# Interface variants of a nanobody against a CARD domain-containing protein

The starting design is a nanobody of 115 residues, modelled against helices and loops of a CARD domain-containing protein from Percomorphaceae. All structures and binding changes described here are computed predictions, not measurements.

Target sequence: ESLLSSVRTQFVKDVSEPVLNQLLDKILQQVVINQEEMVSARGKTRADRARVVIDMVRRKGTEASSVLIDGLCQLDPHLSRTLNLMCSRDVAQ

Starting design: QLQLVESGGGLVQAGGSMRLSCAASRNIRDDLMGWHRQAPGKQRELVAKILGSYTNYADSVKGRFTISRDNTKNTVYLQMNSLKVEDTAVYYCAATVASGSTHYWGQGTQVTVSS

Predicted starting complex, target first:
Amino acid sequence: ESLLSSVRTQFVKDVSEPVLNQLLDKILQQVVINQEEMVSARGKTRADRARVVIDMVRRKGTEASSVLIDGLCQLDPHLSRTLNLMCSRDVAQ
Amino acid sequence: QLQLVESGGGLVQAGGSMRLSCAASRNIRDDLMGWHRQAPGKQRELVAKILGSYTNYADSVKGRFTISRDNTKNTVYLQMNSLKVEDTAVYYCAATVASGSTHYWGQGTQVTVSS
Repeated sequence: ESLLSSVRTQFVKDVSEPVLNQLLDKILQQVVINQEEMVSARGKTRADRARVVIDMVRRKGTEASSVLIDGLCQLDPHLSRTLNLMCSRDVAQ
Repeated sequence: QLQLVESGGGLVQAGGSMRLSCAASRNIRDDLMGWHRQAPGKQRELVAKILGSYTNYADSVKGRFTISRDNTKNTVYLQMNSLKVEDTAVYYCAATVASGSTHYWGQGTQVTVSS
């Protein structure tokens, strides 16, 4: 949603390829995206894949956005902290 | 700029219930809202968060606490049931605003659970 719009640039810049691939697996498993969307995203370079993923999820609404946010919290707590995503393991500051 | 003001804290007996409120100075519909707490000598920890209608909770409060929001009042609530002495802490409302990903904190409200 609009939160994902505000973090888009940093997400695209900083998300690693392994984290992005695992994130794709998670959002497919949670039925946020379908197999056709997954295949299309995997065919792109890392930065373009990140753009496609965050934009796809953002357009699908707040439930979809919550799945991506929680997935990123689990897979890359450091980036999630940088983006202020309120992960359960990132509360100490 | 966003201002967050917590209220509703106080003294409560173990097993009791309490509802905290967080009044925001403007519309928070698109923002990630959360409650954190800090017990004496401990690090501040996430209790619950809400984005739109979707919620997440710390394991220690799941099933006992409920976060909710009323967008017409620009207010977020934390309903705390089956309170335990270990829930004693200062509770803070927090926001990550959609525009610019900026993070805001309230001043906190004390919750003390006595046995």

Numbering is sequential along each chain and follows no antibody convention. Binder Leu32 in CDR1, Lys49 in CDR2, His103 in CDR3 and the framework residues His36 and Leu46 gather around target Met86. CDR2 also meets target Ser66 and Asp70, while CDR3 hydrogen-bonds to target Ser6 and Asn84. Each step alters the best design so far, the incumbent, and is judged against it.

## 1. Ala98Ser

With Ala98Ser in CDR3, the modelled complex seems about as tightly bound as before. Serine keeps alanine's backbone hydrogen bond to target Ser6 and adds contact with target Ser2. The extra hydroxyl brings no evident benefit, so the starting design remains the incumbent.

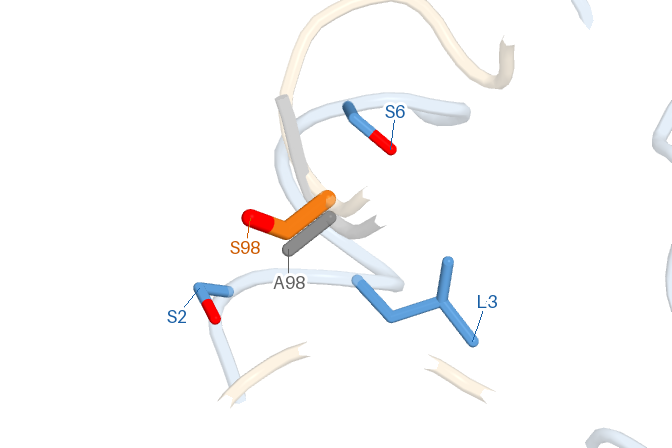
Ala98Ser beside target Ser2, Leu3 and Ser6, with the old side chain gray, the new one orange and the target's residues blue. These views use one predicted model apiece and draw its polar contacts as dashes; the text counts only contacts that most of the models share.

## 2. Ala98Tyr

The Ala98Tyr variant's predicted grip on the target is looser than before. Alanine lies close enough to bond to target Ser6 through its backbone, whereas tyrosine cannot be placed reliably. An aromatic ring may be too bulky for so close an approach, and the swap is dropped.

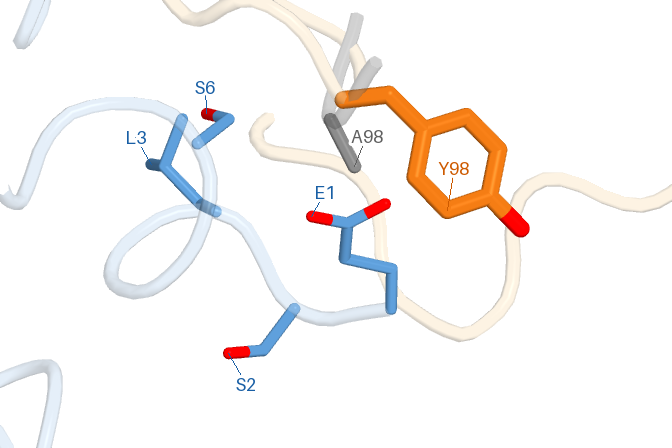
Ala98Tyr beside target Glu1, Ser2, Leu3 and Ser6.

## 3. Leu32Val and Gly34Pro

In the CDR1 mutant combining Leu32Val and Gly34Pro, predicted binding is greatly diminished. Binder Leu32 rests against target Leu3, Leu85 and Met86, the last of which binder Gly34 grazes; the replacements' positions are uncertain. Valine may fall short of this hydrophobic patch, or proline may strain the backbone. Their effects cannot be separated, and neither is kept.

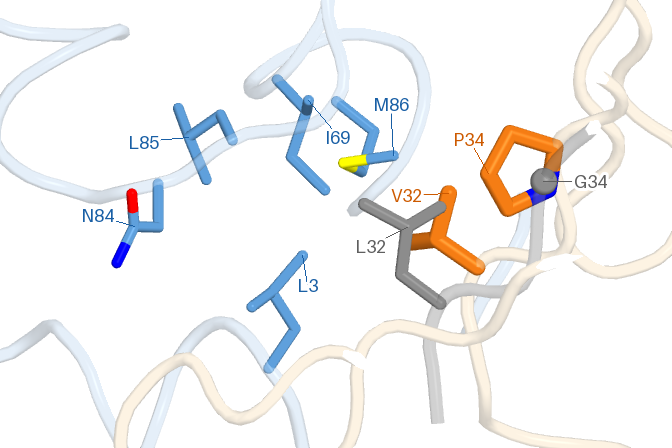
Leu32Val and Gly34Pro with target Leu3, Leu85 and Met86.

## 4. Lys49Asn

As a variant of the incumbent, Lys49Asn is predicted to be a far weaker binder. The CDR2 lysine forms a salt bridge with target Asp70, hydrogen-bonds to the backbone of target Leu85 and Met86, and lies against that methionine. No dependable arrangement emerges for asparagine, which probably lacks the charge and reach to link these sites. Lysine stays.

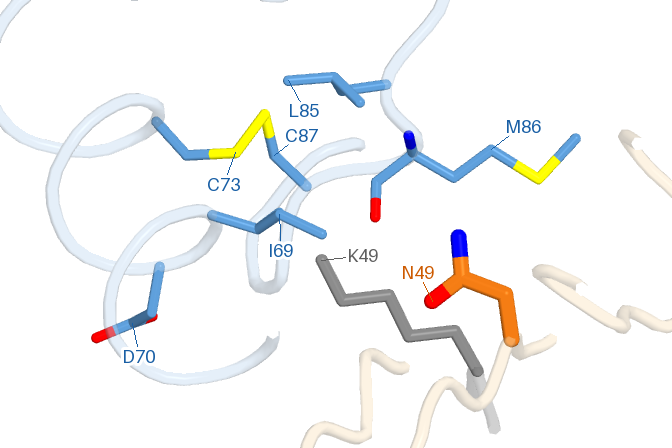
Lys49Asn with target Asp70, Leu85 and Met86.

## 5. Leu32Tyr and Thr96Val

With Leu32Tyr in CDR1 and Thr96Val in CDR3, the modelled complex seems much more loosely bound. Threonine contacts target Asn84 and hydrogen-bonds to its backbone; valine has a similar shape but no hydroxyl. Tyrosine, meanwhile, may crowd the hydrophobic patch that leucine occupies. Neither new residue is placed with confidence, either could be responsible, and both are discarded.

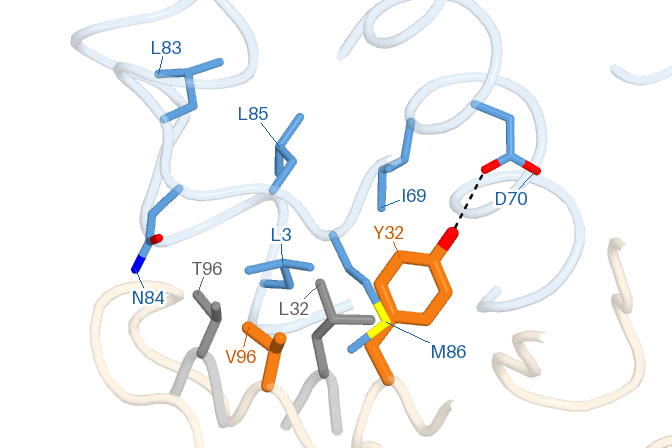
Leu32Tyr and Thr96Val with target Leu3, Asn84, Leu85 and Met86.

## 6. Thr96Gln

The Thr96Gln variant's computed grip is far looser than the incumbent's. Glutamine can donate hydrogen bonds, but its contacts here are unresolved. Its amide lies farther from the main chain than threonine's hydroxyl and may be poorly positioned for the backbone of target Asn84. Threonine is retained.

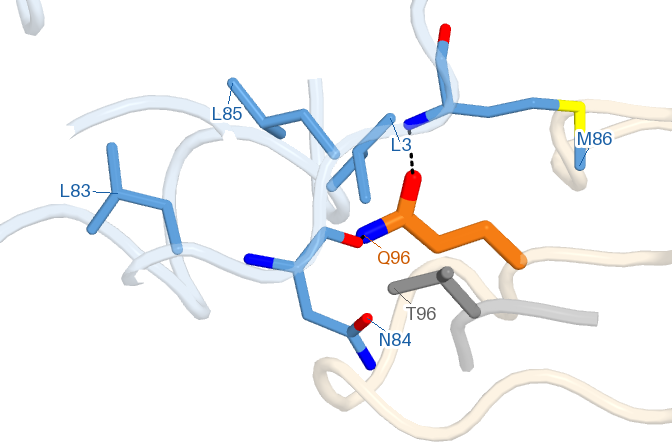
Thr96Gln near target Leu3, Leu83 and Asn84.

## 7. Thr96Tyr

For the Thr96Tyr mutant, predicted binding is sharply diminished. Threonine's fit against target Asn84 gives way to an uncertain placement. Taken with glutamine, this suggests that the site prefers a compact polar residue, and that a hydroxyl at the end of a ring is no substitute. The incumbent stands.

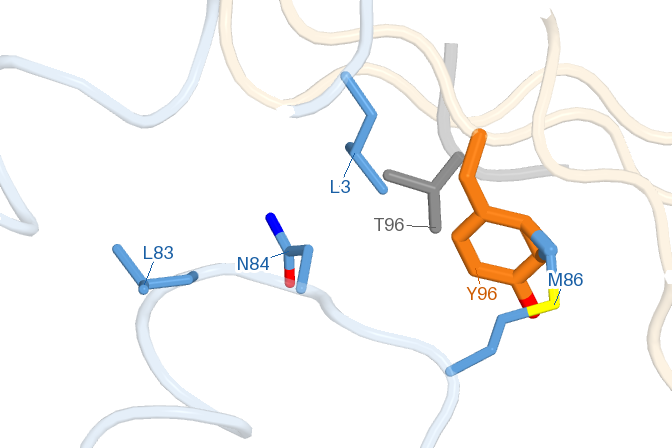
Thr96Tyr near target Leu3, Leu83, Asn84 and Met86.

## 8. Ser101Leu

As a variant of the incumbent, Ser101Leu in CDR3 is predicted to be a far stronger binder. Serine offers only a backbone hydrogen bond to target Asn84. Leucine preserves it and nestles against target Leu3, Ser6, Val7 and Leu83, while binder Ala98 gains contact with target Leu3. Covering this largely nonpolar surface, and so shielding it from water, plausibly explains the gain. The variant becomes the incumbent.

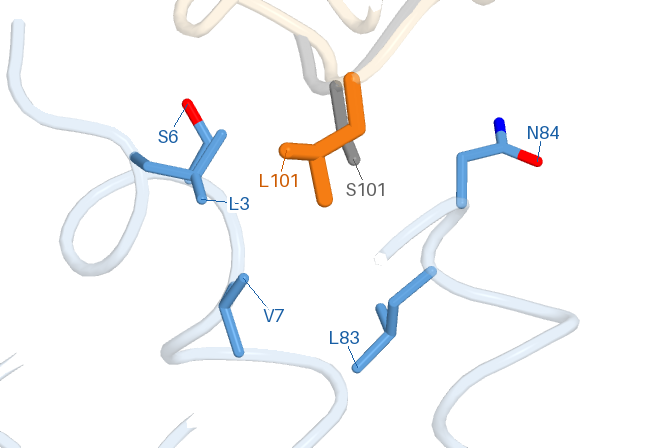
Ser101Leu among target Leu3, Ser6, Val7, Leu83 and Asn84.

## 9. Lys49Ile

With Lys49Ile, the modelled complex seems far more loosely bound. Isoleucine has no well-defined position, and its hydrocarbon side chain can reproduce neither lysine's salt bridge to target Asp70 nor its bonds to the target backbone. As with asparagine, the loss of a long, positively charged residue is the likely cause. The swap is rejected.

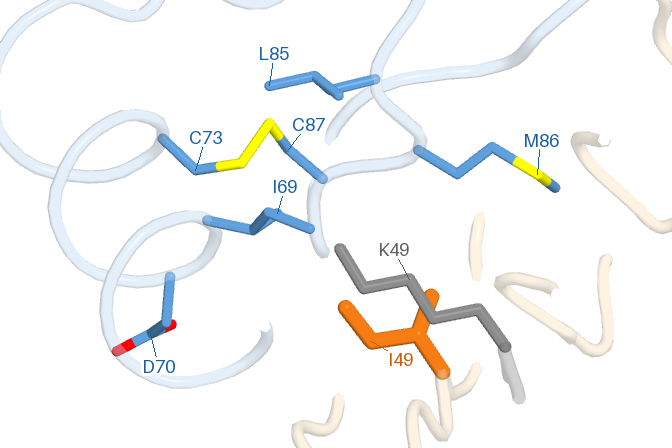
Lys49Ile with target Asp70, Leu85 and Met86.

## 10. Asp30Glu and Ala94Leu

The variant carrying Asp30Glu in CDR1 and Ala94Leu in CDR3 has a much looser predicted grip. The original residues only brush target Glu1 and Met86, respectively, and their replacements cannot be located reliably, so the contacts do not explain the loss. Leucine might crowd its surroundings, but its effect is not isolated. Neither swap is carried forward.

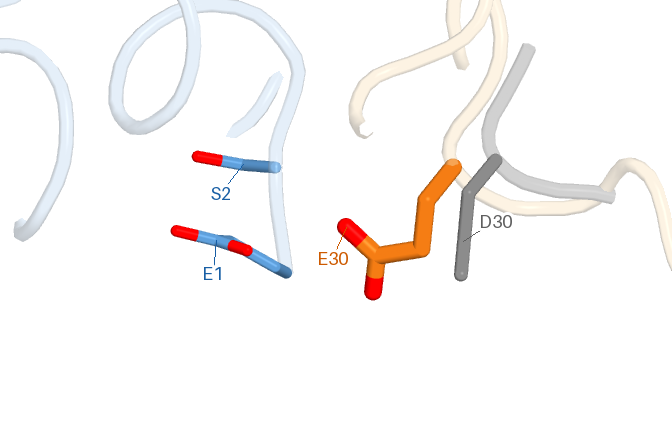
Asp30Glu beside target Glu1 and Ser2.

## 11. Leu32Glu and Leu51Ser

In the mutant pairing Leu32Glu in CDR1 with Leu51Ser in CDR2, computed binding is greatly diminished. The incumbent's Leu32 lies against target Leu85 and Met86, and its Leu51 against target Thr62; the variant yields no trustworthy contacts. A charge beside nonpolar residues could be costly, as could the packing lost with a small serine. Both leucines stay.

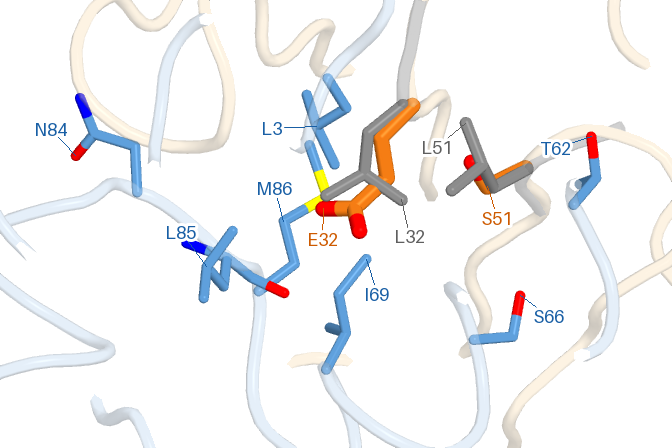
Leu32Glu and Leu51Ser, laid onto the earlier design's pose, with target Leu3, Thr62, Leu85 and Met86.

## 12. Ala98Met

As a variant of the incumbent, Ala98Met is expected to be a much weaker binder. Alanine now touches target Leu3 as well as bonding to target Ser6, whereas methionine's placement is uncertain. Since serine is tolerated and tyrosine is not, size appears to be the constraint. Alanine is kept.

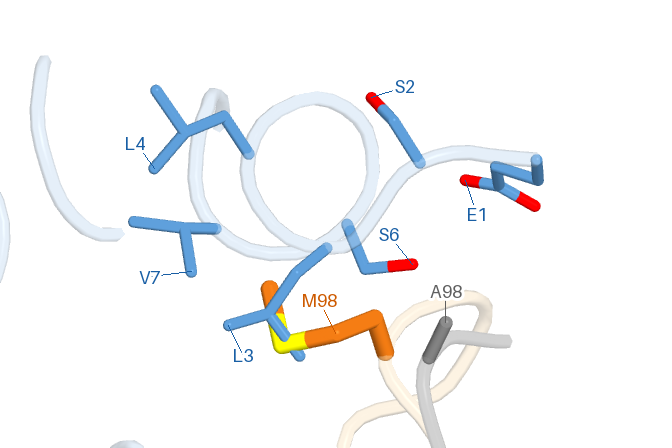
Ala98Met, laid onto the earlier design's pose, with target Ser2, Leu3 and Ser6.

## 13. His103Met

With His103Met in CDR3, the modelled complex seems more tightly bound. Both side chains lie against target Asn84 and Met86, but flexible, nonpolar methionine may conform to them better than a rigid ring does. Elsewhere, binder Gln43 gains a hydrogen bond to target Arg89. This variant takes over as the incumbent.

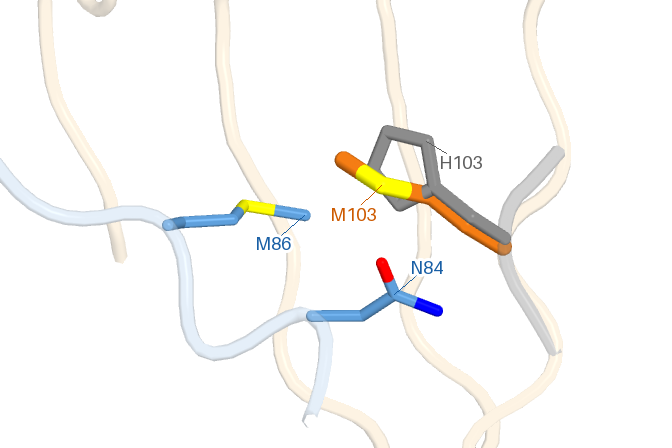
His103Met against target Asn84 and Met86.

## 14. Met103Thr

The Met103Thr variant's predicted grip is far looser than before. Threonine loses target Met86 and only skims target Asn84. Hydrogen bonds from binder Gln43 to target Arg89 and from the backbone of binder Gly100 to target Ser6 also disappear. The short, branched side chain apparently cannot span a surface that both histidine and methionine reach, so methionine remains.

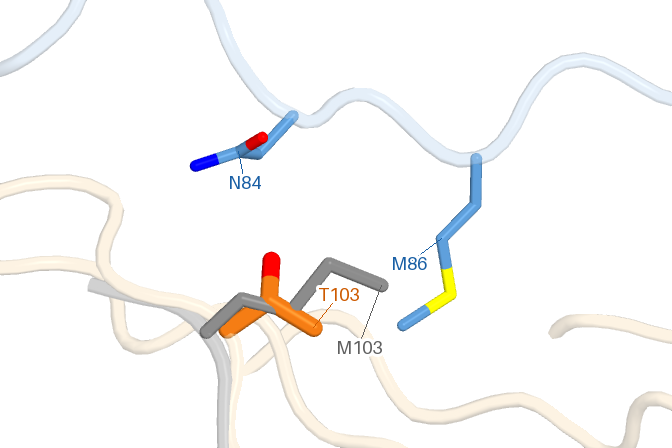
Met103Thr beside target Asn84 and Met86.

## 15. Tyr57Ser and Gly100Asp

In the mutant with Tyr57Ser in CDR2 and Gly100Asp in CDR3, predicted binding is enhanced. Binder position 57 makes no consistent target contact before or after. Aspartate gives up glycine's backbone hydrogen bond to target Ser6, retaining only a glancing contact, and the backbone of binder Ser99 bonds there instead. This suggests a small rearrangement of the loop, but the contacts do not clearly explain the gain, and neither swap can be credited alone. Both pass into the new incumbent.

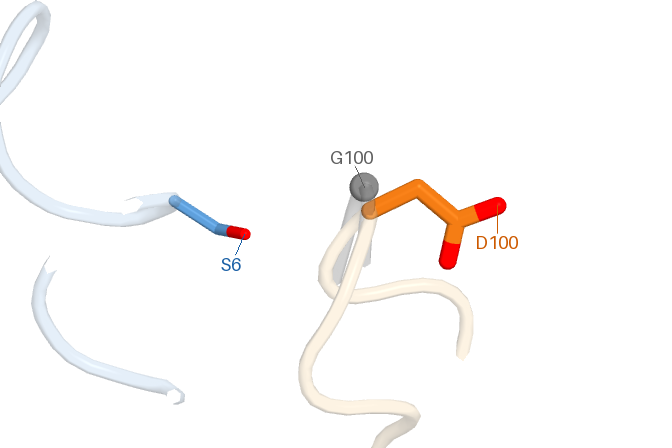
Gly100Asp beside target Ser6.

## 16. Thr96Arg

As a variant of the incumbent, Thr96Arg is predicted to be a weaker binder. Arginine still contacts target Asn84, reaches target Leu3, and hydrogen-bonds to target Ser6 and the backbone of target Leu83. However, threonine's bond to the target Asn84 backbone is gone, binder Ser99 loses its bond to target Ser6, and binder Leu101 parts from target Leu3 and Ser6. The long side chain seems to win its contacts at its neighbours' expense, and the swap is set aside.

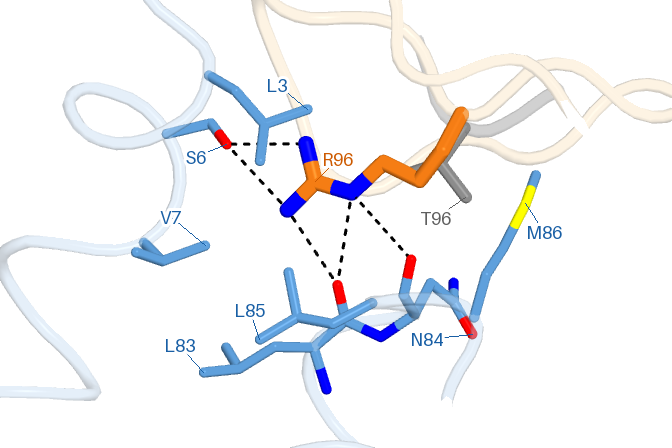
Thr96Arg among target Leu3, Ser6, Leu83 and Asn84.

## The final design and the target's preferences

The best design of the series is the incumbent from step 15, which carries Tyr57Ser, Gly100Asp, Ser101Leu and His103Met. It is predicted to bind far more strongly than the starting design, and its interface is modelled with confidence.

Final design: QLQLVESGGGLVQAGGSMRLSCAASRNIRDDLMGWHRQAPGKQRELVAKILGSYTNSADSVKGRFTISRDNTKNTVYLQMNSLKVEDTAVYYCAATVASDLTMYWGQGTQVTVSS

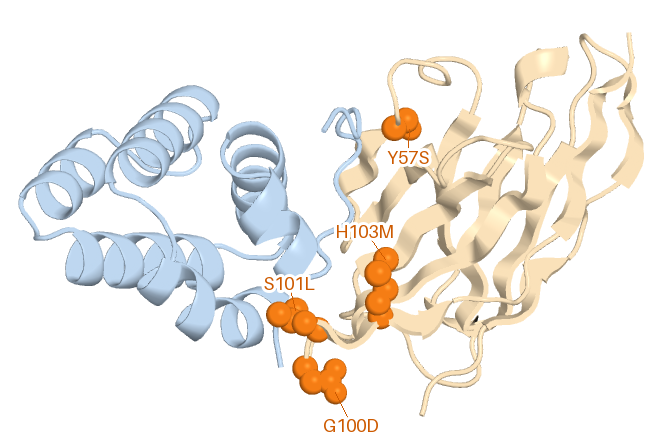
The whole final complex, with the target pale blue, the binder pale orange and the side chains that differ from the start as orange spheres.

The predictions favor a binder that surrounds target Met86 and covers the nonpolar surface formed by target Leu3, Val7 and Leu83. Leucine at binder position 101 suits that surface and gives the largest predicted gain. Around target Met86, methionine is preferred at binder position 103, alongside binder Leu32, His36 and Leu46. The evidence for these last three is thinner, since Leu32 is only changed together with another residue and the framework pair is never varied.

Among the polar contacts, the predictions favor lysine at binder position 49, linking target Asp70 to the backbone of target Leu85 and Met86, and compact threonine at binder position 96, bonding to the backbone of target Asn84. Binder Tyr54 and Asn56 add hydrogen bonds to target Asp70, and binder position 98 is best kept small where the loop's backbone meets target Ser6. The changes the predictions disfavor are shorter, uncharged residues at binder position 49, bulk at 96 or 98, and a short side chain at 103.